Designing an antibody Fv against a bacterial 1,4-alpha-glucan branching enzyme

This site on the bacterial 1,4-alpha-glucan branching enzyme mixes acidic side chains, basic side chains and hydrophobic patches across strands and loops. Burying a charge costs it its water, so a binder must supply compensating partners while still fitting the surface. Every structure and binding outcome described here is computed rather than measured.

The target sequence is: MRMSSAETTTDHKKIKEWVEARGGTPTKVKGTGDSDEEGILRIDFGEPEDSLEPISWDAFFSVFEESRLAFLHQDKTGDGSTSRFFKFVKRDGQG

The starting Fv is: VH: EVQLVQSGAEVKKPGASVKVSCKASGYTFTDKYIYWVRQAPGQGLEWIGEIDPNNGGTNFNEKFKSRATLTVDTSTSTAYLELSSLRSEDTAVYYCARENVEIYWGQGTLVTVSS VL: DIQMTQSPSSLSASVGDRVTITCKASQNVLYELAWFQQKPGKAPKGLIYSAKVLKSGVPSRFSGSGSGTDFTLTISSLQPEDFATYYCQQLDDYPFTFGQGTKVEIK

A model of the two together, with the target as the first chain:
Amino acid sequence: MRMSSAETTTDHKKIKEWVEARGGTPTKVKGTGDSDEEGILRIDFGEPEDSLEPISWDAFFSVFEESRLAFLHQDKTGDGSTSRFFKFVKRDGQG
Amino acid sequence: EVQLVQSGAEVKKPGASVKVSCKASGYTFTDKYIYWVRQAPGQGLEWIGEIDPNNGGTNFNEKFKSRATLTVDTSTSTAYLELSSLRSEDTAVYYCARENVEIYWGQGTLVTVSS
Amino acid sequence: DIQMTQSPSSLSASVGDRVTITCKASQNVLYELAWFQQKPGKAPKGLIYSAKVLKSGVPSRFSGSGSGTDFTLTISSLQPEDFATYYCQQLDDYPFTFGQGTKVEIK
């Protein structure tokens, strides 16, 4: 897949701004992160899903850093509209 | 309760187009993406593409990009898939699904393409 | 495209058996993996999301595990209603590809 319209960042402010501009809120999947501290992070756009637990940005970024993640985000879709696509990737020495 | 209800079965000739509808209920329609999948008889599942009902933005499997059009009508909470230049290998059950994390499926729409 | 390979393609089992189905991704998809059950003539039904989280209303005999590239769906004690085809789907990157399916049949 071509990722020419996407970029990867670990900058917390940039991630927060990207997400909030699209109406997203930081969450984790309920039932994860209990015993091994490995919460599964998600972003919830719109009204919260029952399976997702809202968390603070501080808690979100704590897990993000602990899991050594990076944030890959697409700003626009293939037709030029604002995209809400993102994914977490591992920092394979890239930052 | 989240429900996705699709339009009825279609029979088409090669070269025609088909438009399948998917009416959503039980949630705020613009909050979540709708994606489309097809399943040819006796075969697995093939992802076609998705649409953000909030702004109409789309992402496609490249295989379908030239022939598939995804749209929404927010006033009726309905998503549409249009597939043009139909061929016999497009015969399949077409499903809509709502993401994200929990995925809800429509009941499917059989599209038969025969000469 | 991310290729999703399920194993086995089919299996025969008896009521009460423990069934294990695996799904292998061609690249790391973290926890972005869902499992679905499909019975003939019906739409797929969600079972597991985020690799290991049971969807509400799904019986506890279903469980999911794994992350990255290797994922497992387990049915701890197979019931008559579990004879179906099972699919994994990665939701990490476009296109959101499925495994080829695993058909679970009565022995």
């Amino acid at each position: 897949m071509r990722m020419s319209s996407a970029e990867t960042t670990t900058d917390h402010k940039k991630i927060k701004e990207w997400v909030e501009a699209r109406g997203g809120t930081p969450t984790k999947v309920k039932g994860t992160g209990d015993s091994d501290e490995e919460g599964i992070l998600r972003i919830d756009f719109g009204e919260p899903e029952d399976s997702l637990e809202p968390i603070s940005w501080d808690a979100f970024f704590s897990v993000f850093e602990e899991s050594r993640l990076a944030f890959l985000h697409q700003d626009k879709t293939g037709d030029g509209s604002t995209s809400r696509f993102f994914k977490f990737v591992k920092r394979d020495g890239q930052g | 309760e989240v429900q996705l209800v699709q339009s009825g079965a279609e029979v088409k000739k090669p070269g025609a187009s088909v438009k399948v509808s998917c009416k959503a209920s039980g949630y705020t329609f613009t909050d979540k993406y709708i994606y489309w999948v097809r399943q040819a008889p006796g075969q697995g599942l093939e992802w076609i593409g998705e649409i953000d009902p909030n702004n109409g933005g789309t992402n496609f499997n490249e295989k379908f990009k030239s022939r598939a059009t995804l749209t929404v009508d927010t006033s009726t909470s309905t998503a549409y898939l249009e597939l043009s230049s139909l061929r016999s290998e497009d015969t399949a059950v077409y499903y809509c699904a709502r993401e994200n994390v929990e995925i809800y499926w429509g009941q499917g729409t059989l599209v038969t393409v025969s000469s | 495209d991310i290729q999703m390979t399920q194993s086995p393609s089919s299996l025969s089992a008896s009521v009460g058996d423990r069934v294990t189905i695996t799904c292998k991704a061609s690249q790391n998809v973290l926890y972005e993996l869902a499992w679905f059950q499909q019975k003939p003539g019906k739409a797929p039904k969600g079972l597991i999301y985020s690799a290991k989280v049971l969807k509400s209303g799904v019986p506890s005999r279903f469980s999911g595990s794994g992350s990255g590239t290797d994922f497992t769906l387990t049915i701890s004690s197979l019931q008559p209603e579990d004879f179906a085809t099972y699919y994994c789907q990665q939701l990490d990157d476009y296109p959101f590809t499925f495994g080829q399916g695993t058909k679970v049949e009565i022995k």

Numbering runs sequentially along each chain, without antibody insertion codes. Binder residues are marked heavy or light, and unmarked residues belong to the target. Each trial is compared with the template, the best design so far. Swaps made together share one outcome, so explanations are inferences.

Trial 1. Incorporating heavy Y33E and V101A is predicted to boost affinity. In CDR-H1, heavy Y33 lies against R84, whereas the glutamate finds no steady partner, and heavy N54 now meets R84 instead. In CDR-H3, the smaller alanine keeps the valine's contact with L52 but leaves R42, which may ease crowding. Both swaps enter the template.

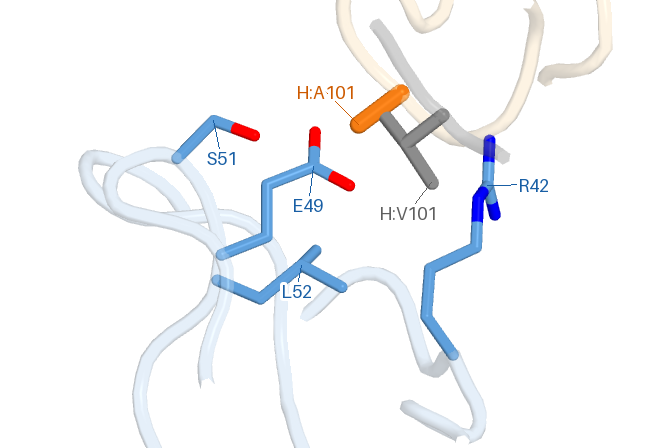
Heavy V101A beside R42, E49, S51 and L52, with the old side chain gray, the new one orange and target residues blue, as in all close-ups. Here and below, any dashes link polar atoms that lie close in one sampled model; the text goes by what most predictions agree on, which may be fewer bonds.

Trial 2. Where heavy E99Y and light D92Q are made, predicted affinity climbs. Heavy position 99 has no steady target contact before or after. In CDR-L3, light D92 forms a salt bridge and a backbone hydrogen bond with K87, while the longer, neutral glutamine bonds to the F88 backbone. A strand's backbone may be a steadier partner than a flexible lysine. Both swaps are carried forward.

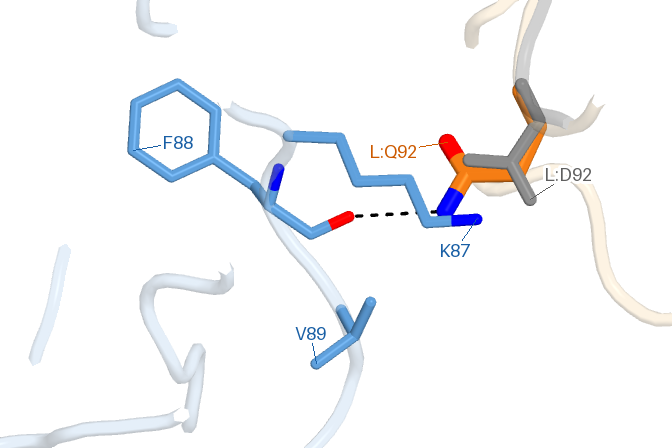
Light D92Q with K87, F88 and V89.

Trial 3. If heavy D52N, light Y49E and light Y94G are made, the binder is expected to bind worse. Neutralizing heavy D52 in CDR-H2 removes its salt bridge with R84. Framework residue light Y49 loses its packing against V29 and S51, and light Y94 loses F85. New contacts around E49 apparently cannot repay the lost charge pair and aromatic surfaces, and the template stays.

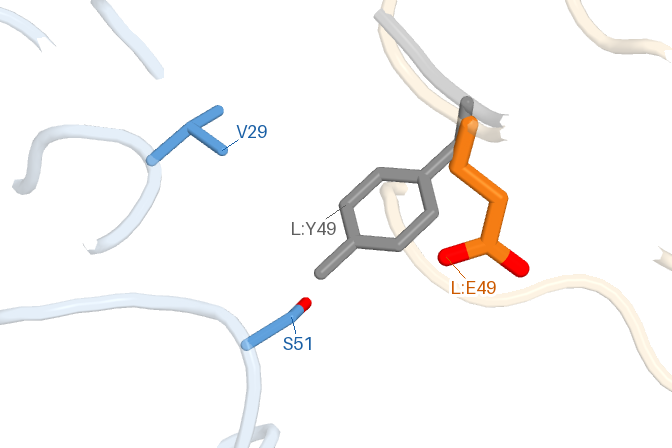
Light Y49E with V29 and S51.

Trial 4. The predicted effect of heavy N59Y, heavy R98I and light K52H on binding is negative. Heavy N59 rests against R2, but the tyrosine only grazes Q74 and F85. Isoleucine cannot replace the salt bridge from heavy R98 to E49, and in CDR-L2, histidine trades the salt bridge from light K52 to E37 for a hydrogen bond and packing. Heavy K32 also lets go of D44 and F45. Weaker pairing with the target's acids is a plausible cause, and the swaps are dropped.

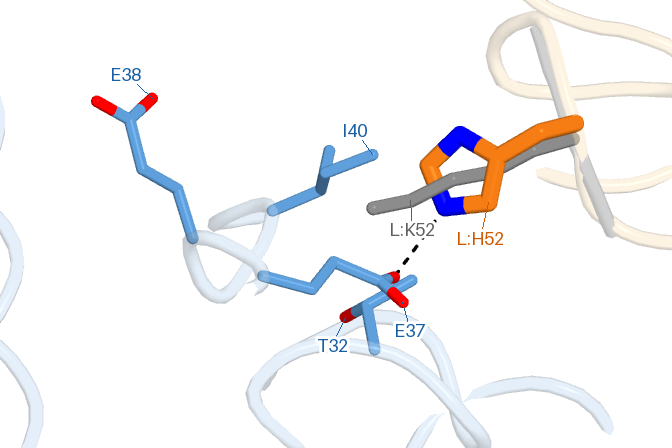
Light K52H with T32, E37, E38 and I40.

Trial 5. Incorporating heavy D31K and K32Q is predicted to leave affinity about the same. Heavy Q32 gives up the salt bridge to D44 and the hydrogen bond to the F45 backbone, but heavy K31 takes over both and still bonds to the E47 backbone, as the aspartate does. This acidic patch seems to accept a lysine from either CDR-H1 position. The template is unchanged.

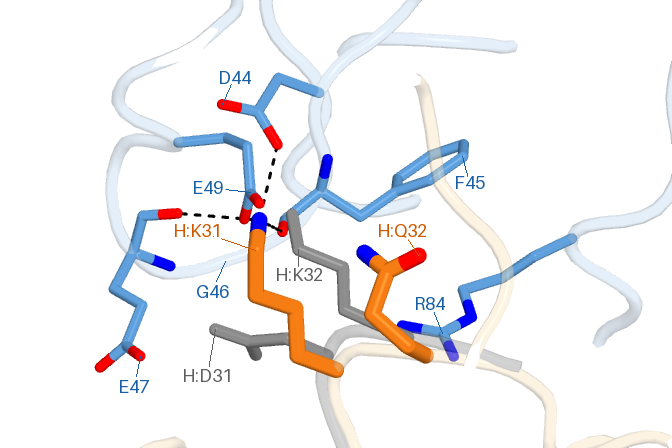
Heavy D31K and K32Q with D44, F45, G46, E47, E49 and R84.

Trial 6. Where heavy D31A, light E32R and light S50T are made, modelled affinity falls steeply. Alanine loses the hold of heavy D31 on G46 and the E47 backbone, whereas light T50 keeps the serine's contacts with V29, I40 and R42. In CDR-L1, light E32R turns a salt bridge with R42 into a meeting of positive charges. That repulsion is the likeliest cause, and nothing is kept.

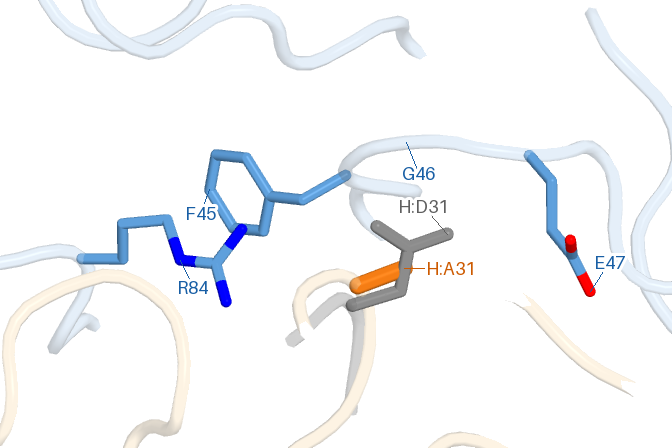
Heavy D31A with F45, G46, E47 and R84.

Trial 7. If heavy K32N, heavy N54D and light E32Y are made, the binder is predicted to bind less well. Heavy N32 loses D44 and F45, this time with no neighboring lysine to step in. Heavy D54 simply lies against R84, as the asparagine does. Light Y32 bonds to the L41 backbone but gives up the salt bridge to R42, and a new hydrogen bond from heavy Y99 to R42 seems an insufficient substitute. The template stands.

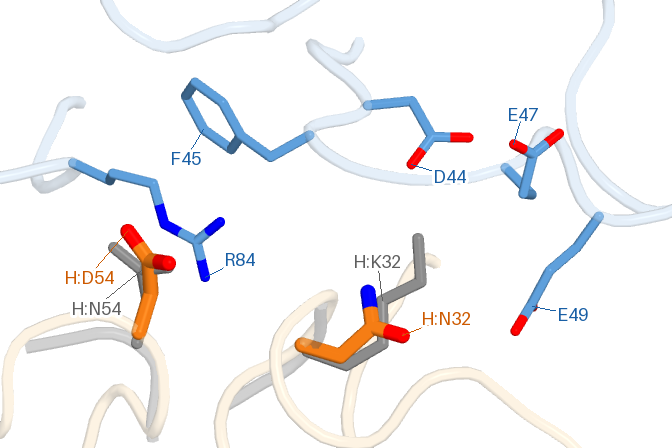
Heavy K32N and N54D with D44, F45, E47, E49 and R84.

Trial 8. The computed effect of heavy G57L and light L30Y on binding is strongly negative. Leucine presses against T77, which heavy G57 only brushes. Light L30 sits on F88 and K90, while the tyrosine shifts to V89 and K90 and bonds to the latter's backbone. These contacts do not explain the drop, though replacing glycine could strain CDR-H2. Neither swap is kept.

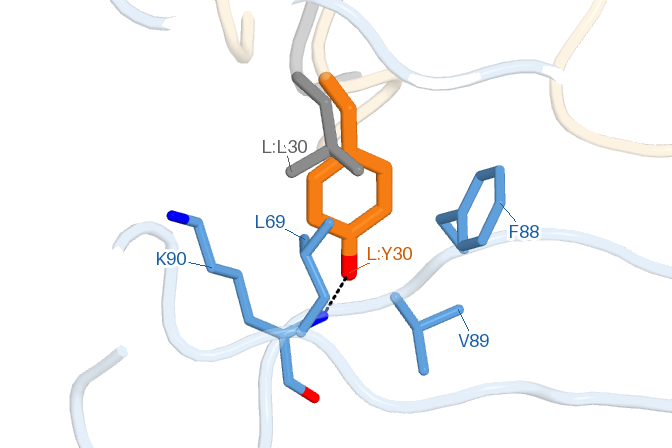
Light L30Y with L69, F88, V89 and K90.

Trial 9. Incorporating heavy N100V and light Y49N is expected to reduce affinity. Valine has no side-chain donor to preserve the hydrogen bond from heavy N100 to E49, and light N49 loses the tyrosine's packing on V29 and S51. Either loss could account for the result, and the template stays.

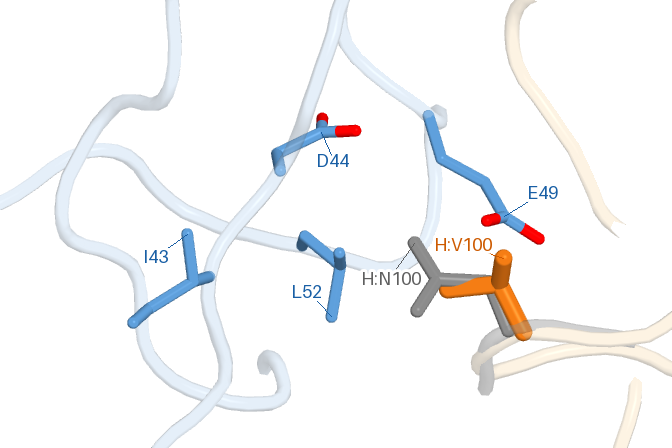
Heavy N100V with I43, D44, E49 and L52.

Trial 10. Where heavy N59E, heavy R98H and light D93K are made, predicted affinity rises. Heavy E59 extends the asparagine's contact with R2 to include M1 and a hydrogen bond to the R2 backbone, while heavy E33 and E50 form salt bridges with R2. This acidic cluster around the target's N-terminus seems to outweigh the lost salt bridges from heavy R98 to E49 and light D93 to K87, whose replacements find no steady partners. All three swaps join the template.

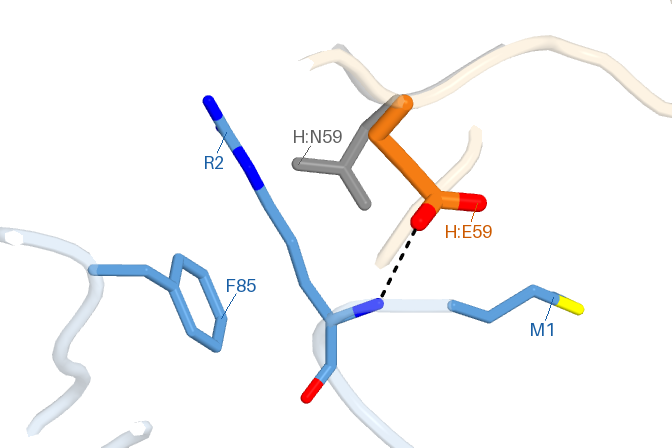
Heavy N59E with M1, R2 and F85.

Trial 11. If heavy D52E and light L30G are made, the binder is expected to bind far worse. No reliable bound arrangement emerges, so the new contacts cannot be read. Lengthening heavy D52 could misplace the charge that pairs with R84, and glycine removes the side chain with which light L30 covers V89 and K90. Both swaps are discarded.

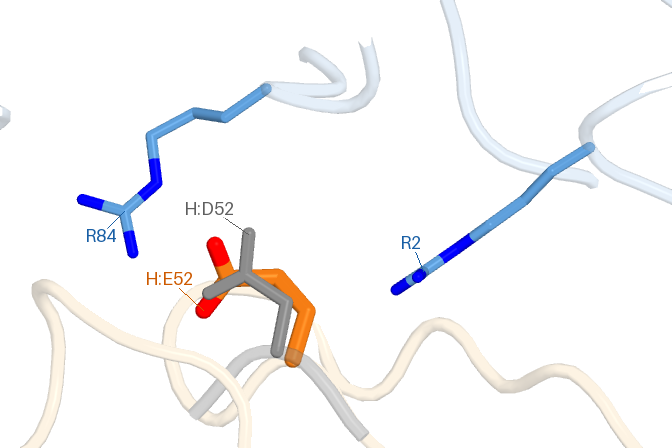
Heavy D52E with R2 and R84, the variant overlaid on the template's pose.

Trial 12. The predicted effect of heavy H98R, light K93D and light F96Y on binding is positive. The first two are reversions: heavy R98 regains E49, while light D93 now meets M1 and R2. In CDR-L3, light Y96 keeps the phenylalanine's packing against K87 and adds a hydrogen bond, as its hydroxyl allows. Heavy E33 and E50 leave R2 and, with heavy D52, settle against F85. All three swaps are carried forward.

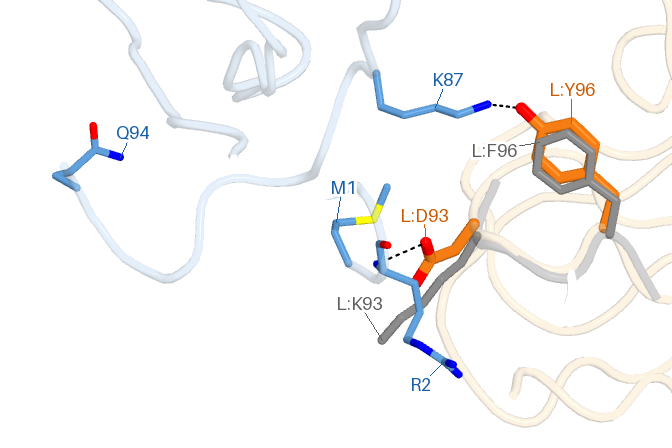
Light K93D and F96Y with M1, R2, K87 and Q94.

Trial 13. Incorporating heavy N55G and light Y94D is predicted to reduce affinity sharply. Glycine loses the hydrogen bond from heavy N55 to the T82 backbone. Aspartate loses the packing of light Y94 against R2 and M3 and gains no salt bridge, suggesting that a broad ring serves better here than a negative charge. The template is retained.

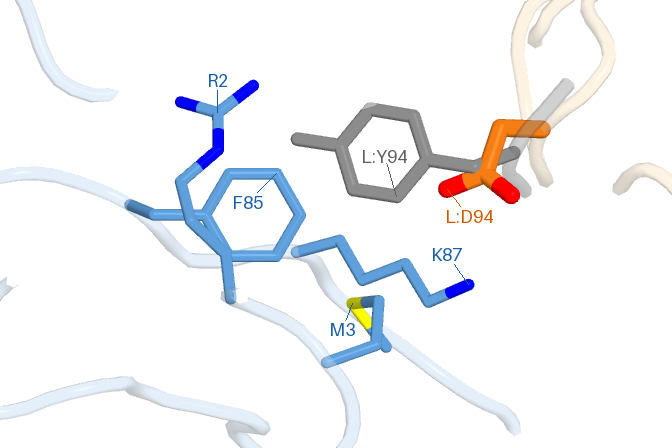
Light Y94D with R2, M3, F85 and K87.

Trial 14. Where heavy G57F and N100Y are made, modelled affinity drops a long way. Heavy F57 reaches R2 and T77, while heavy Y100 abandons E49 for R42, I43 and L52. Heavy E33, E50 and D52 all lose F85, so the added bulk may disturb the surrounding fit. Neither swap is adopted.

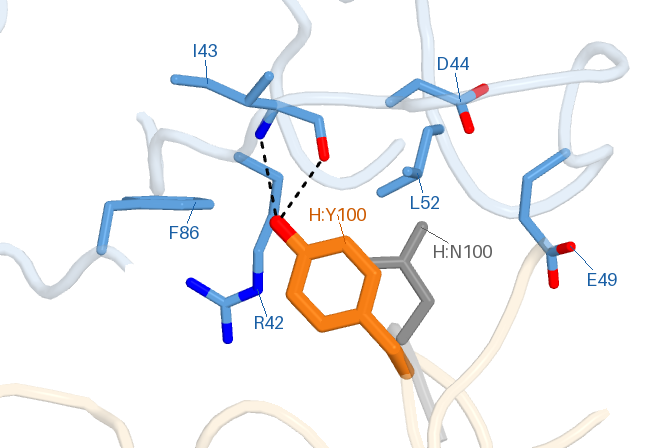
Heavy N100Y with R42, I43, D44, E49, L52 and F86.

Trial 15. If heavy E50R, heavy N100L and light L91K are made, the binder is predicted to bind much worse. Heavy R50 all but loses the glutamate's contact with F85. Heavy L100 lies against E49 and L52 but cannot supply the asparagine's hydrogen bond, and light K91 loses the backbone bond to K87. Adding positive charge near this basic stretch may compound the losses. The template stays.

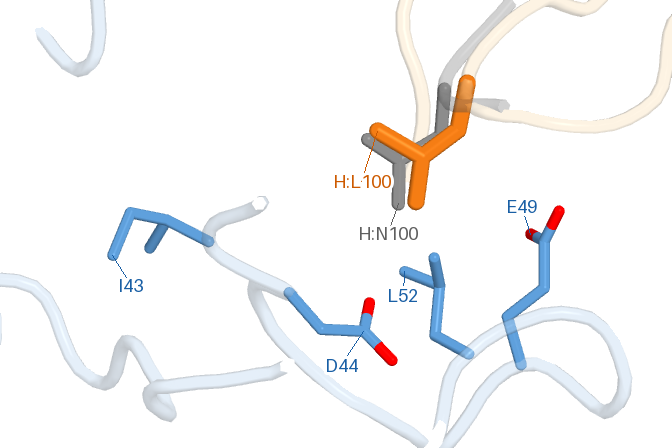
Heavy N100L with I43, D44, E49 and L52.

The best design is the template from trial 12, carrying heavy Y33E, N59E, E99Y and V101A with light D92Q and F96Y. It is predicted to bind far better than the start, with a confidently modelled interface.

Its sequence is: VH: EVQLVQSGAEVKKPGASVKVSCKASGYTFTDKEIYWVRQAPGQGLEWIGEIDPNNGGTEFNEKFKSRATLTVDTSTSTAYLELSSLRSEDTAVYYCARYNAEIYWGQGTLVTVSS VL: DIQMTQSPSSLSASVGDRVTITCKASQNVLYELAWFQQKPGKAPKGLIYSAKVLKSGVPSRFSGSGSGTDFTLTISSLQPEDFATYYCQQLQDYPYTFGQGTKVEIK

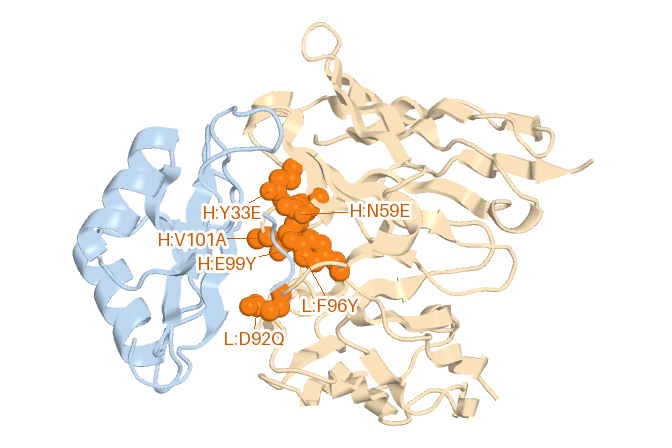
The final complex, with the target pale blue, the binder pale orange and side chains that differ from the start as orange spheres.

The predictions favor matching this target's charges locally: light E32 at R42, heavy D52 at R84, light K52 at E37, and a CDR-H1 lysine at D44. E49 is best served by heavy N100 and R98, although the arginine can be lost in an improving design. Polar side chains at heavy N55 and E59 and light Q92 and Y96 supply hydrogen bonds, often to target backbone. Packing comes from tyrosines at light 49 and 94, leucine at light 30 and a small heavy A101.

The predictions disfavor a positive charge facing R42, bulk at heavy G57, hydrophobic replacements for heavy N100, changing the length or charge of heavy D52, and stripping the rings from light Y49 or Y94. Since no swap is tested alone, these preferences are patterns across combinations rather than isolated effects.